Side-chain swaps in a minibinder against a LuxR family regulator

The target is a LuxR family transcriptional regulator from Actinomycetes, or possibly one domain of it. Its site is helical, with small and hydrophobic residues lying among polar and charged ones.

Target sequence: MGTGMVTGHEAFTAFVATRGAALSRYAYVLSGDREEAADLVQDALLRTYARARGGAGFEHVEAYVRRAILTGYLDRRRREQRWRAIRHLLPGRGAADSAEEEVVLRSATHEVLAGLSPRQRACLVLRYYEDLPVAEIAAQLRCGPGTVKRHLSDGLRRVADRLGAEEGRIG

Starting binder, 67 residues: DEELLRRAGREFREAIRSGREEDVEAVRRRSREALRRRGLLDEEVDAFLRAWEIMARFQVREARRRQ

In silico complex, binder last:
Amino acid sequence: MGTGMVTGHEAFTAFVATRGAALSRYAYVLSGDREEAADLVQDALLRTYARARGGAGFEHVEAYVRRAILTGYLDRRRREQRWRAIRHLLPGRGAADSAEEEVVLRSATHEVLAGLSPRQRACLVLRYYEDLPVAEIAAQLRCGPGTVKRHLSDGLRRVADRLGAEEGRIG
Amino acid sequence: DEELLRRAGREFREAIRSGREEDVEAVRRRSREALRRRGLLDEEVDAFLRAWEIMARFQVREARRRQ
Repeated sequence: MGTGMVTGHEAFTAFVATRGAALSRYAYVLSGDREEAADLVQDALLRTYARARGGAGFEHVEAYVRRAILTGYLDRRRREQRWRAIRHLLPGRGAADSAEEEVVLRSATHEVLAGLSPRQRACLVLRYYEDLPVAEIAAQLRCGPGTVKRHLSDGLRRVADRLGAEEGRIG
Repeated sequence: DEELLRRAGREFREAIRSGREEDVEAVRRRSREALRRRGLLDEEVDAFLRAWEIMARFQVREARRRQ
């Protein structure tokens, strides 16, 4: 079954038609923002098509696309952290900061995940939404398995603390 | 080229949200013209725009189901 290669225009379109919804859901669970998720998927598909056109053969095309979504997410978060660090140095129109705190309605799952660092969130999504083993997560994040285990442990603790706080308020 | 395709994706989503097919057609026409000016073959342009439109419809549908 040659579903792991994108070798032509029709194969690319067929892949998107078959797997696009799943990729969109993955990107949304990871990012928590529908417009960002859409951009992540489109950028990943562009990178995938560019490699196929350049003559690179891909086995497991979907795995390549999913990793590209992940790295794009982490790159965006890194850029956001840098921008936040310098924003206090810019001559200000402070009203923009208050506008950025407008409430965006989120599901309870995304609210709990929003409190995690980007790498903690990535680890939890990959482990529990994508069901990847720790070694695979470590490979995708380009870090050691011990680092992944630490992110999972810290992330799960934060989730449990938030769920416990919510349960106490209800109960 | 990446920016043109990213813009096309956003425009498709906006057009699909409007519910007006003439808006979708306008996005398709504008995006086709812009990509052809970049030297892409007609077959490549058609593949990208078809894929982008499909993705945009999935993305708008998913957003509506959660509301």

Nothing is measured in a lab: both the structures and the effects of the swaps are computed. The binder meets the site with helices 1 and 3. Each mutant is made from, and compared with, the best design so far, called the template. Residues belong to the binder unless labelled as the target's.

As modelled, E43D+E44S+F48L+Q59M is a loss for binding. In the template, E44 forms a salt bridge with target R53, F48 lies against target F12, L46 and Y49, Q59 meets target A38, and E43 grazes target H9. The mutant cannot be placed reliably. Losing the charge or the aromatic ring may matter, but the swaps cannot be separated.

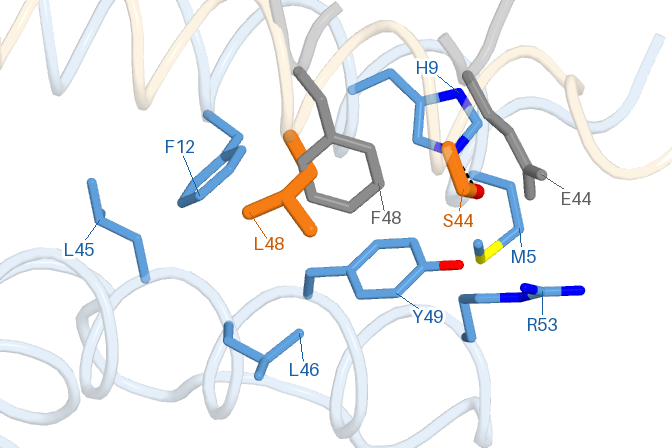
F48L and E44S near target F12, L46, Y49 and R53, with old side chains gray, new ones orange and target residues blue. These views use one predicted model apiece and draw its polar contacts as dashes; a bond that most other predictions lack is treated as absent in the text.

If we introduce E44K+A63G, the prediction is looser binding, with no dependable arrangement of the complex. Lysine puts a positive charge where glutamate pairs with target R53. Glycine removes the methyl group resting on target R34 and may also make helix 3 more flexible.

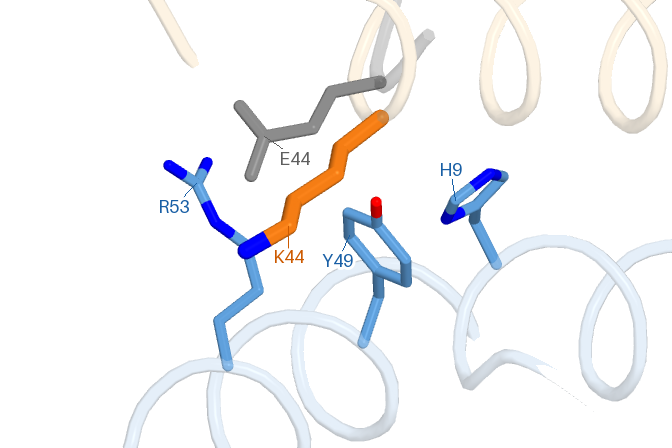
E44K beside target H9, Y49 and R53.

With F58H+R66A, predicted affinity for the target increases. F58 rests on target G20 and A21, whereas H58 stays against target G20 and hydrogen bonds to the backbone of target V16 and A17. Small residues here plausibly leave the backbone accessible to a polar ring. R66A removes a positive charge close to target R34. Either swap could contribute, and both enter the template.

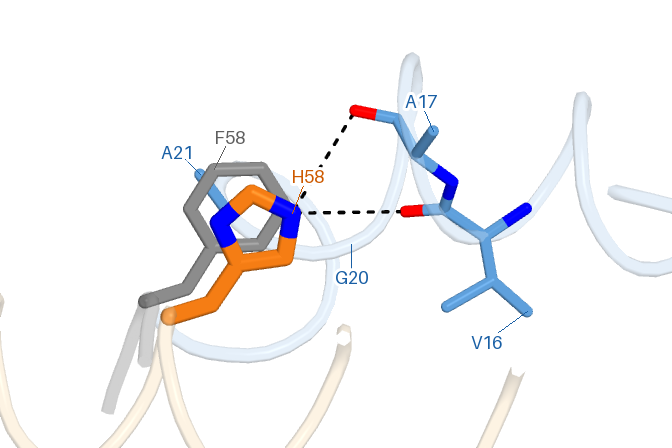
F58H beside target V16, A17, G20 and A21.

For the E2F+R13K+I54V+Q59I mutant, computed affinity declines sharply, and its position on the target is uncertain. In the template, R13 pairs with target E35, I54 covers target V16 and A17, Q59 meets target A38, and E2 skims target L46. Lysine and valine preserve charge and hydrophobicity, respectively, but may lack the necessary reach.

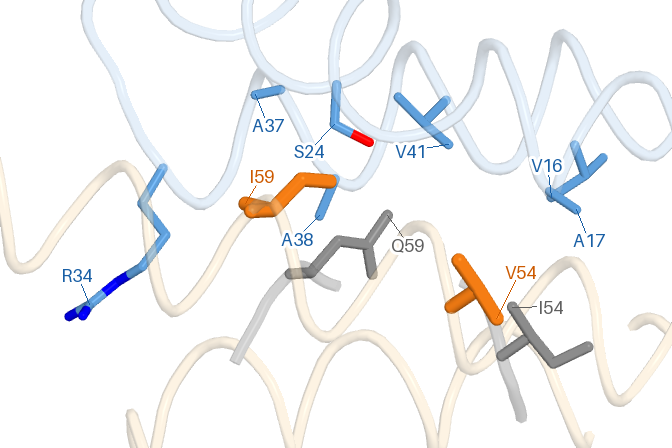
Q59I and I54V near target V16, A17, S24 and A38.

In short, E62N+A66Y is predicted to bind worse. E62 forms a salt bridge with target R25, while neutral N62 only brushes target A21, S24 and R25. Y66 makes little contact with target R25 or R34, so a charge pair appears to be lost without compensation.

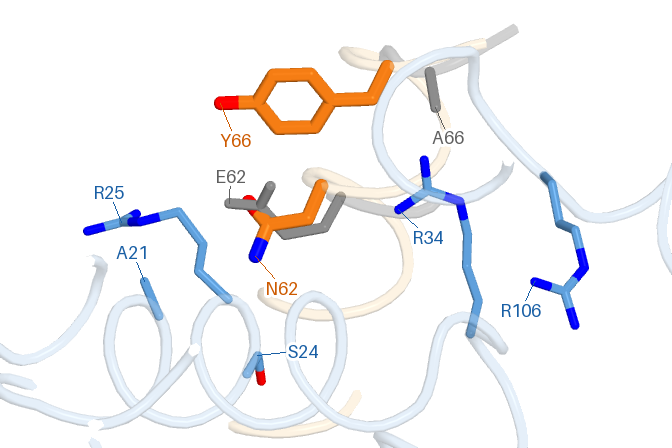
E62N and A66Y near target A21, S24, R25 and R34.

Against this target, the Q59L+A63Q mutant is modelled as a far worse binder than the template. Leucine removes the polar amide beside target A38, and glutamine adds bulk where A63 just reaches target R34. No reliable complex emerges to show which matters more.

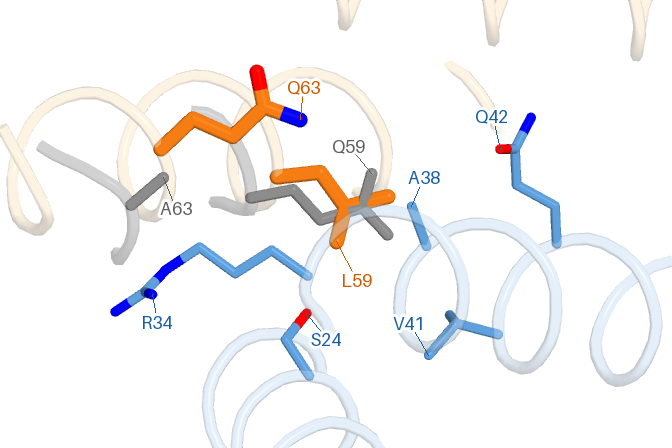
Q59L and A63Q near target S24, R34 and A38.

By prediction, A51K+A66S is a loss for binding. A51 sits against target F12 and V16. K51 keeps these neighbours, adds target T13 and hydrogen bonds to target H9. Further hydrogen bonds join S66 to target R34 and the L5 backbone to target Q42. These contacts do not explain the loss, although confining a lysine beside hydrophobic residues may be costly.

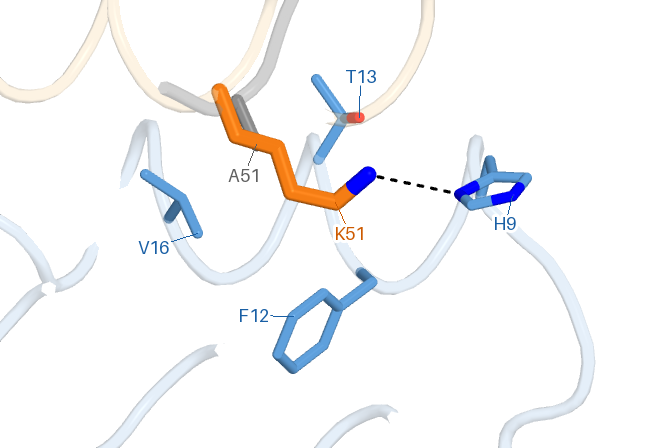
A51K among target H9, F12, T13 and V16.

If we introduce E43R+I54L+M55F+H58I, we see looser modelled binding. I58 touches target V16, G20 and A21 but cannot make histidine's hydrogen bonds. F55 adds contact with target Q42, yet L54 and A51 both lose target V16, and R43 has no lasting partner. A more hydrophobic face seems a poor exchange for the earlier fit.

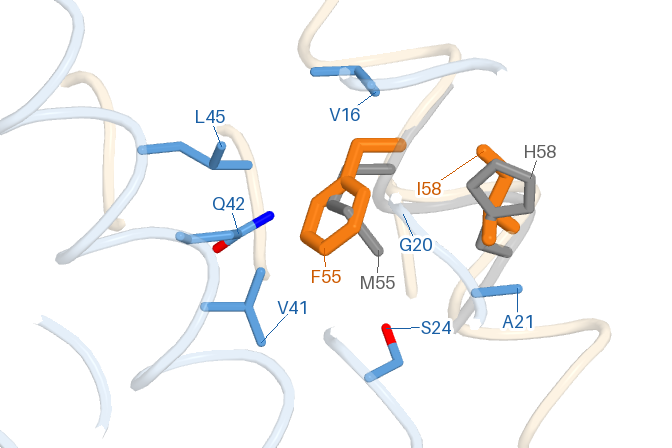
M55F and H58I near target V16, G20, A21, V41 and Q42.

With L40V+E44R, affinity is expected to decrease steeply, and the binder has no well-defined placement. L40 lies in a loop without steady target contact. Arginine at 44, like lysine earlier, reverses the charge facing target R53, making repulsion a plausible cause.

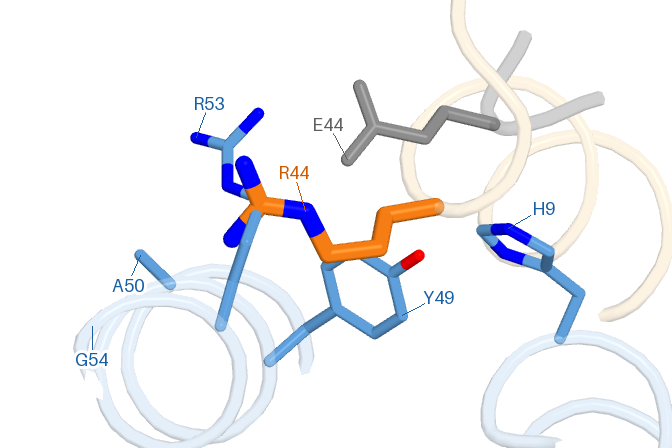
E44R laid onto the template's pose, near target H9, Y49 and R53.

For the A47I+Q59L mutant, predicted affinity declines greatly. Isoleucine brings a branched side chain to where A47 meets target H9, and leucine again replaces the amide beside target A38. Both mutants containing Q59L lack a trustworthy bound structure, which casts suspicion on that swap without isolating it.

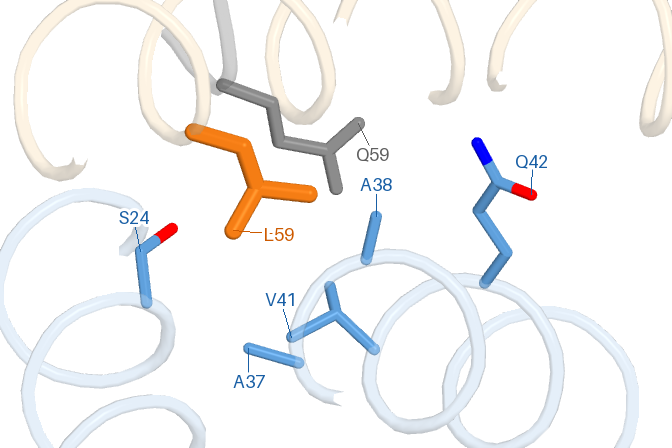
Q59L beside target S24, A38, V41 and Q42.

In brief, R17K+E44I+A47S+R50H gives worse predicted binding. I44 trades the salt bridge with target R53 for contact with target H9. Elsewhere little changes: K17 still grazes target E35, S47 still meets target H9, and H50 rests more fully on target T13. The missing charge pair is the most visible candidate.

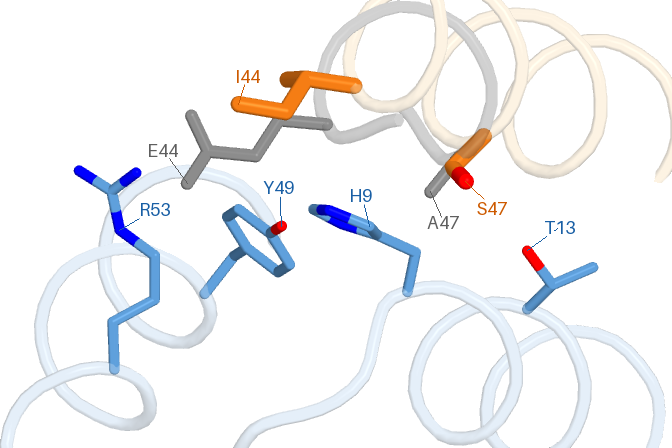
E44I and A47S near target H9, T13, Y49 and R53.

Toward the target, the L5A+R13E+E43L+A47N mutant is computed to be a much poorer binder than the template. Its binding geometry is unresolved. R13E could turn attraction to target E35 into repulsion, L5A shortens a side chain lying on target L46, and the other swaps alter the surface beside target H9.

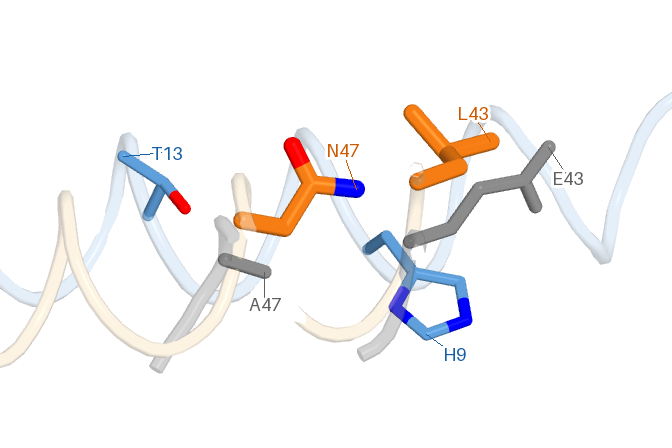
A47N and E43L near target H9 and T13.

As modelled, Q59Y+E62L is a large loss for binding. Tyrosine introduces a bulky ring beside target A38, while leucine removes the carboxylate paired with target R25. Crowding and lost attraction are both plausible, though the complex is too uncertain to show either.

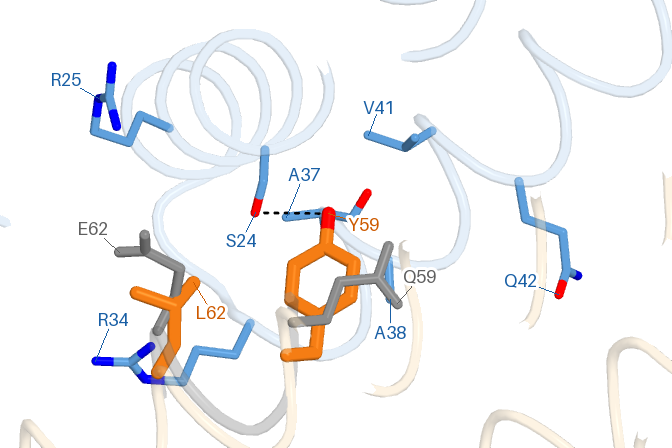
Q59Y and E62L near target S24, R25, R34 and A38.

If we introduce E2I+R13Q, computed binding loosens. Q13 gives up the salt bridge with target E35 and only skims target A38 and Q42. That loss apparently outweighs the new contacts: I2 settles on target L46, R10 pairs with target D39, and the A47 backbone hydrogen bonds to target T13.

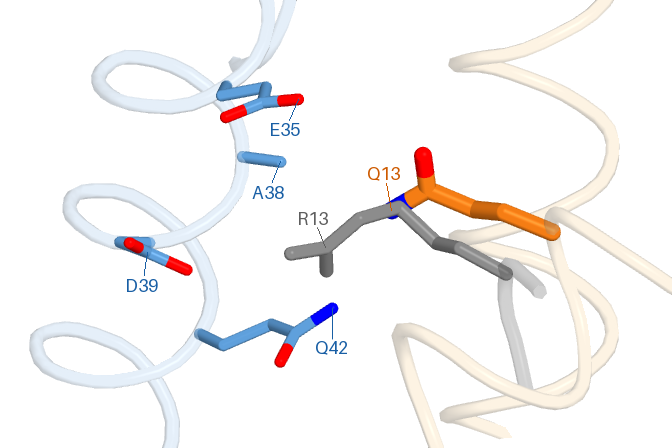
R13Q beside target E35, A38, D39 and Q42.

With A47D+F48H, predicted affinity decreases sharply, leaving no credible placement. Aspartate adds charge and size beside target H9. Histidine puts a smaller, polar ring where F48 contacts target F12, L46 and Y49, a patch that probably prefers a hydrophobic partner.

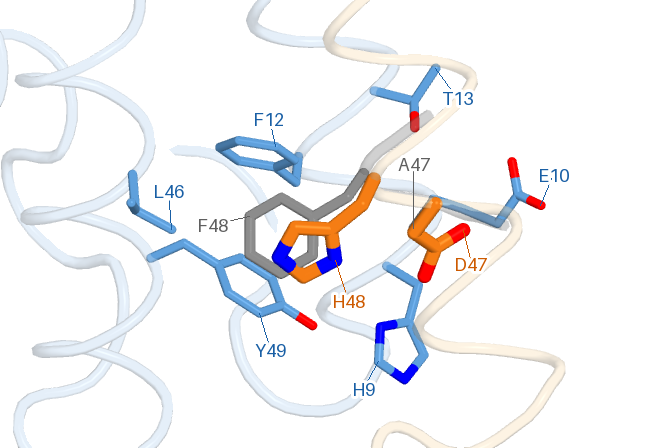
F48H and A47D laid onto the template's pose, near target H9, F12, L46 and Y49.

For the L40I+M55Q mutant, modelled affinity improves. Q55 retains methionine's contacts with target V16, G20, V41 and L45, and adds hydrogen bonds to target S24 and the backbone of target G20. R10 also gains a salt bridge with target D39. I40 stays clear of the target, so glutamine's similar length and polar tip offer the likelier, though unproven, explanation. Both swaps enter the template.

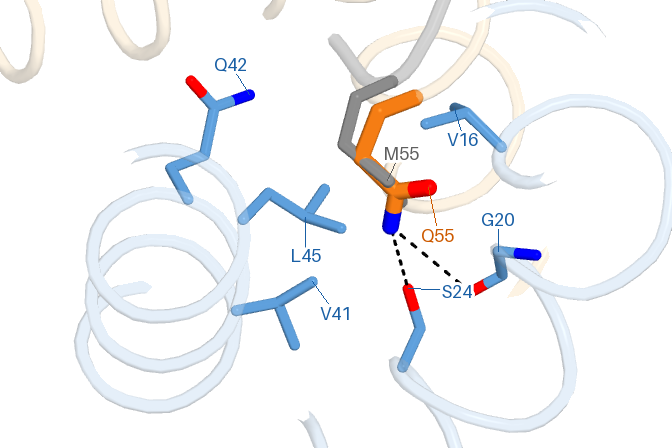
M55Q among target V16, G20, S24, V41 and L45.

In short, R6Y+R10L+E43F+A56L is predicted to bind far worse. The arginine swaps remove the salt bridges from R6 to target D43 and from R10 to target D39. The others add bulk near target H9 and Q42. No firm arrangement emerges, but the acidic stretch is probably left poorly matched.

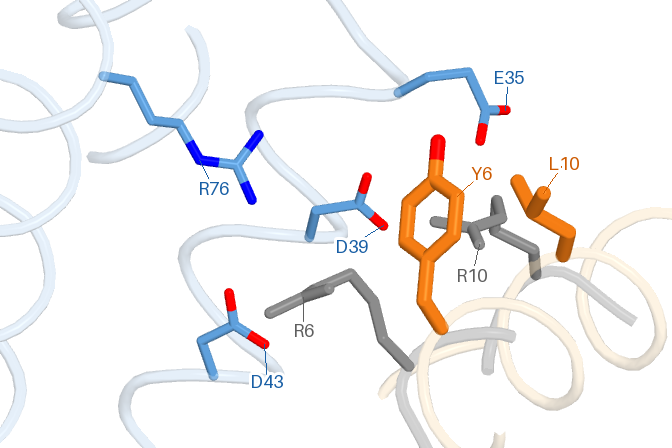
R6Y and R10L laid onto the template's pose, near target E35, D39 and D43.

Against the target, the G9N+R17Y+E43H+Q55K mutant is predicted to be a far weaker binder than the template, and cannot be positioned with confidence. Q55K replaces a hydrogen-bonding amide with a charge among largely hydrophobic neighbours, and R17Y removes a salt bridge with target E35. G9 and E43 have only glancing contacts, with target Q42 and H9 respectively.

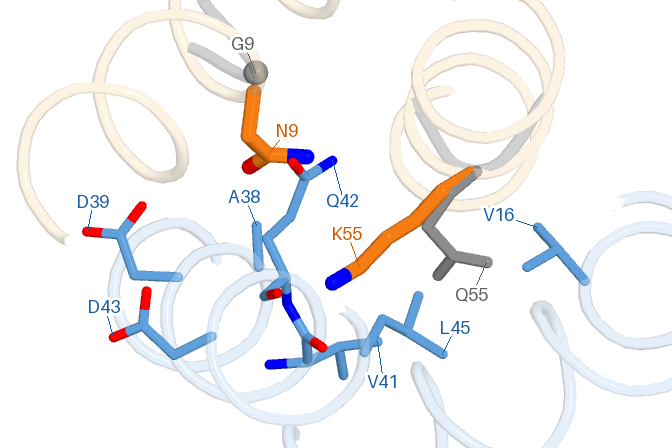
Q55K and G9N laid onto the template's pose, near target V16, V41, Q42 and L45.

By prediction, I40L+L41P+A47G+Q59D is a gain for binding. D59 stays against target A38 but exchanges a hydrogen bond to that residue's backbone for one to target S24, which Q55 relinquishes. G47 has only faint contact with target H9 and T13, where alanine provides packing and a backbone hydrogen bond. Loop residues 40 and 41 remain off the interface. The contacts do not clearly explain the gain, and all four swaps are kept.

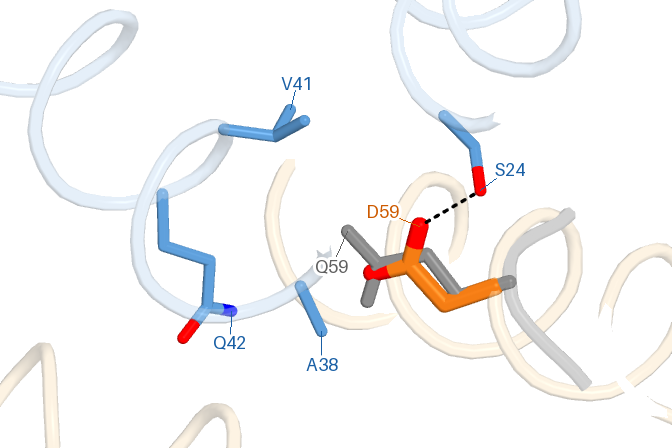
Q59D beside target S24, A38, V41 and Q42.

This last mutant is the best design overall, with a confidently modelled interface and far better predicted binding than the start. Position 40 is leucine again, so the net change is L41P+A47G+M55Q+F58H+Q59D+R66A.

Final binder: DEELLRRAGREFREAIRSGREEDVEAVRRRSREALRRRGLPDEEVDGFLRAWEIQARHDVREARRAQ

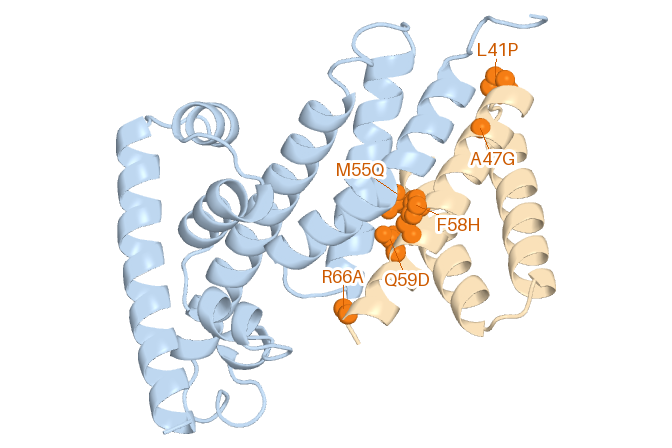
The final complex, with the target pale blue, the binder pale orange and side chains that differ from the start as orange spheres.

On helix 1, the predictions favor arginines at 6, 10, 13 and 17, facing target D43, D39 and E35. On helix 3 they favor hydrophobic packing by F48 on target Y49, a small A51 on target F12, and I54 on target V16 and A17. W52 covers target Q42, L45 and L46 but is never varied. Further along, they favor polar groups that both pack and hydrogen bond: Q55 and H58 to the backbone at target V16, A17 and G20, and D59 to target S24. Glutamate is preferred at 62, opposite target R25, and at 44, although in the final complex E44 rests on target H9 rather than pairing with target R53. Small residues appear to suit 47 and 66.

The predictions disfavor removing or reversing these charges, enlarging 47 or 51, shrinking F48, placing lysine or phenylalanine at 55, and putting hydrophobic or aromatic side chains in place of the polar ones at 58 and 59. Because every mutant combines swaps, each preference at a single position remains an inference.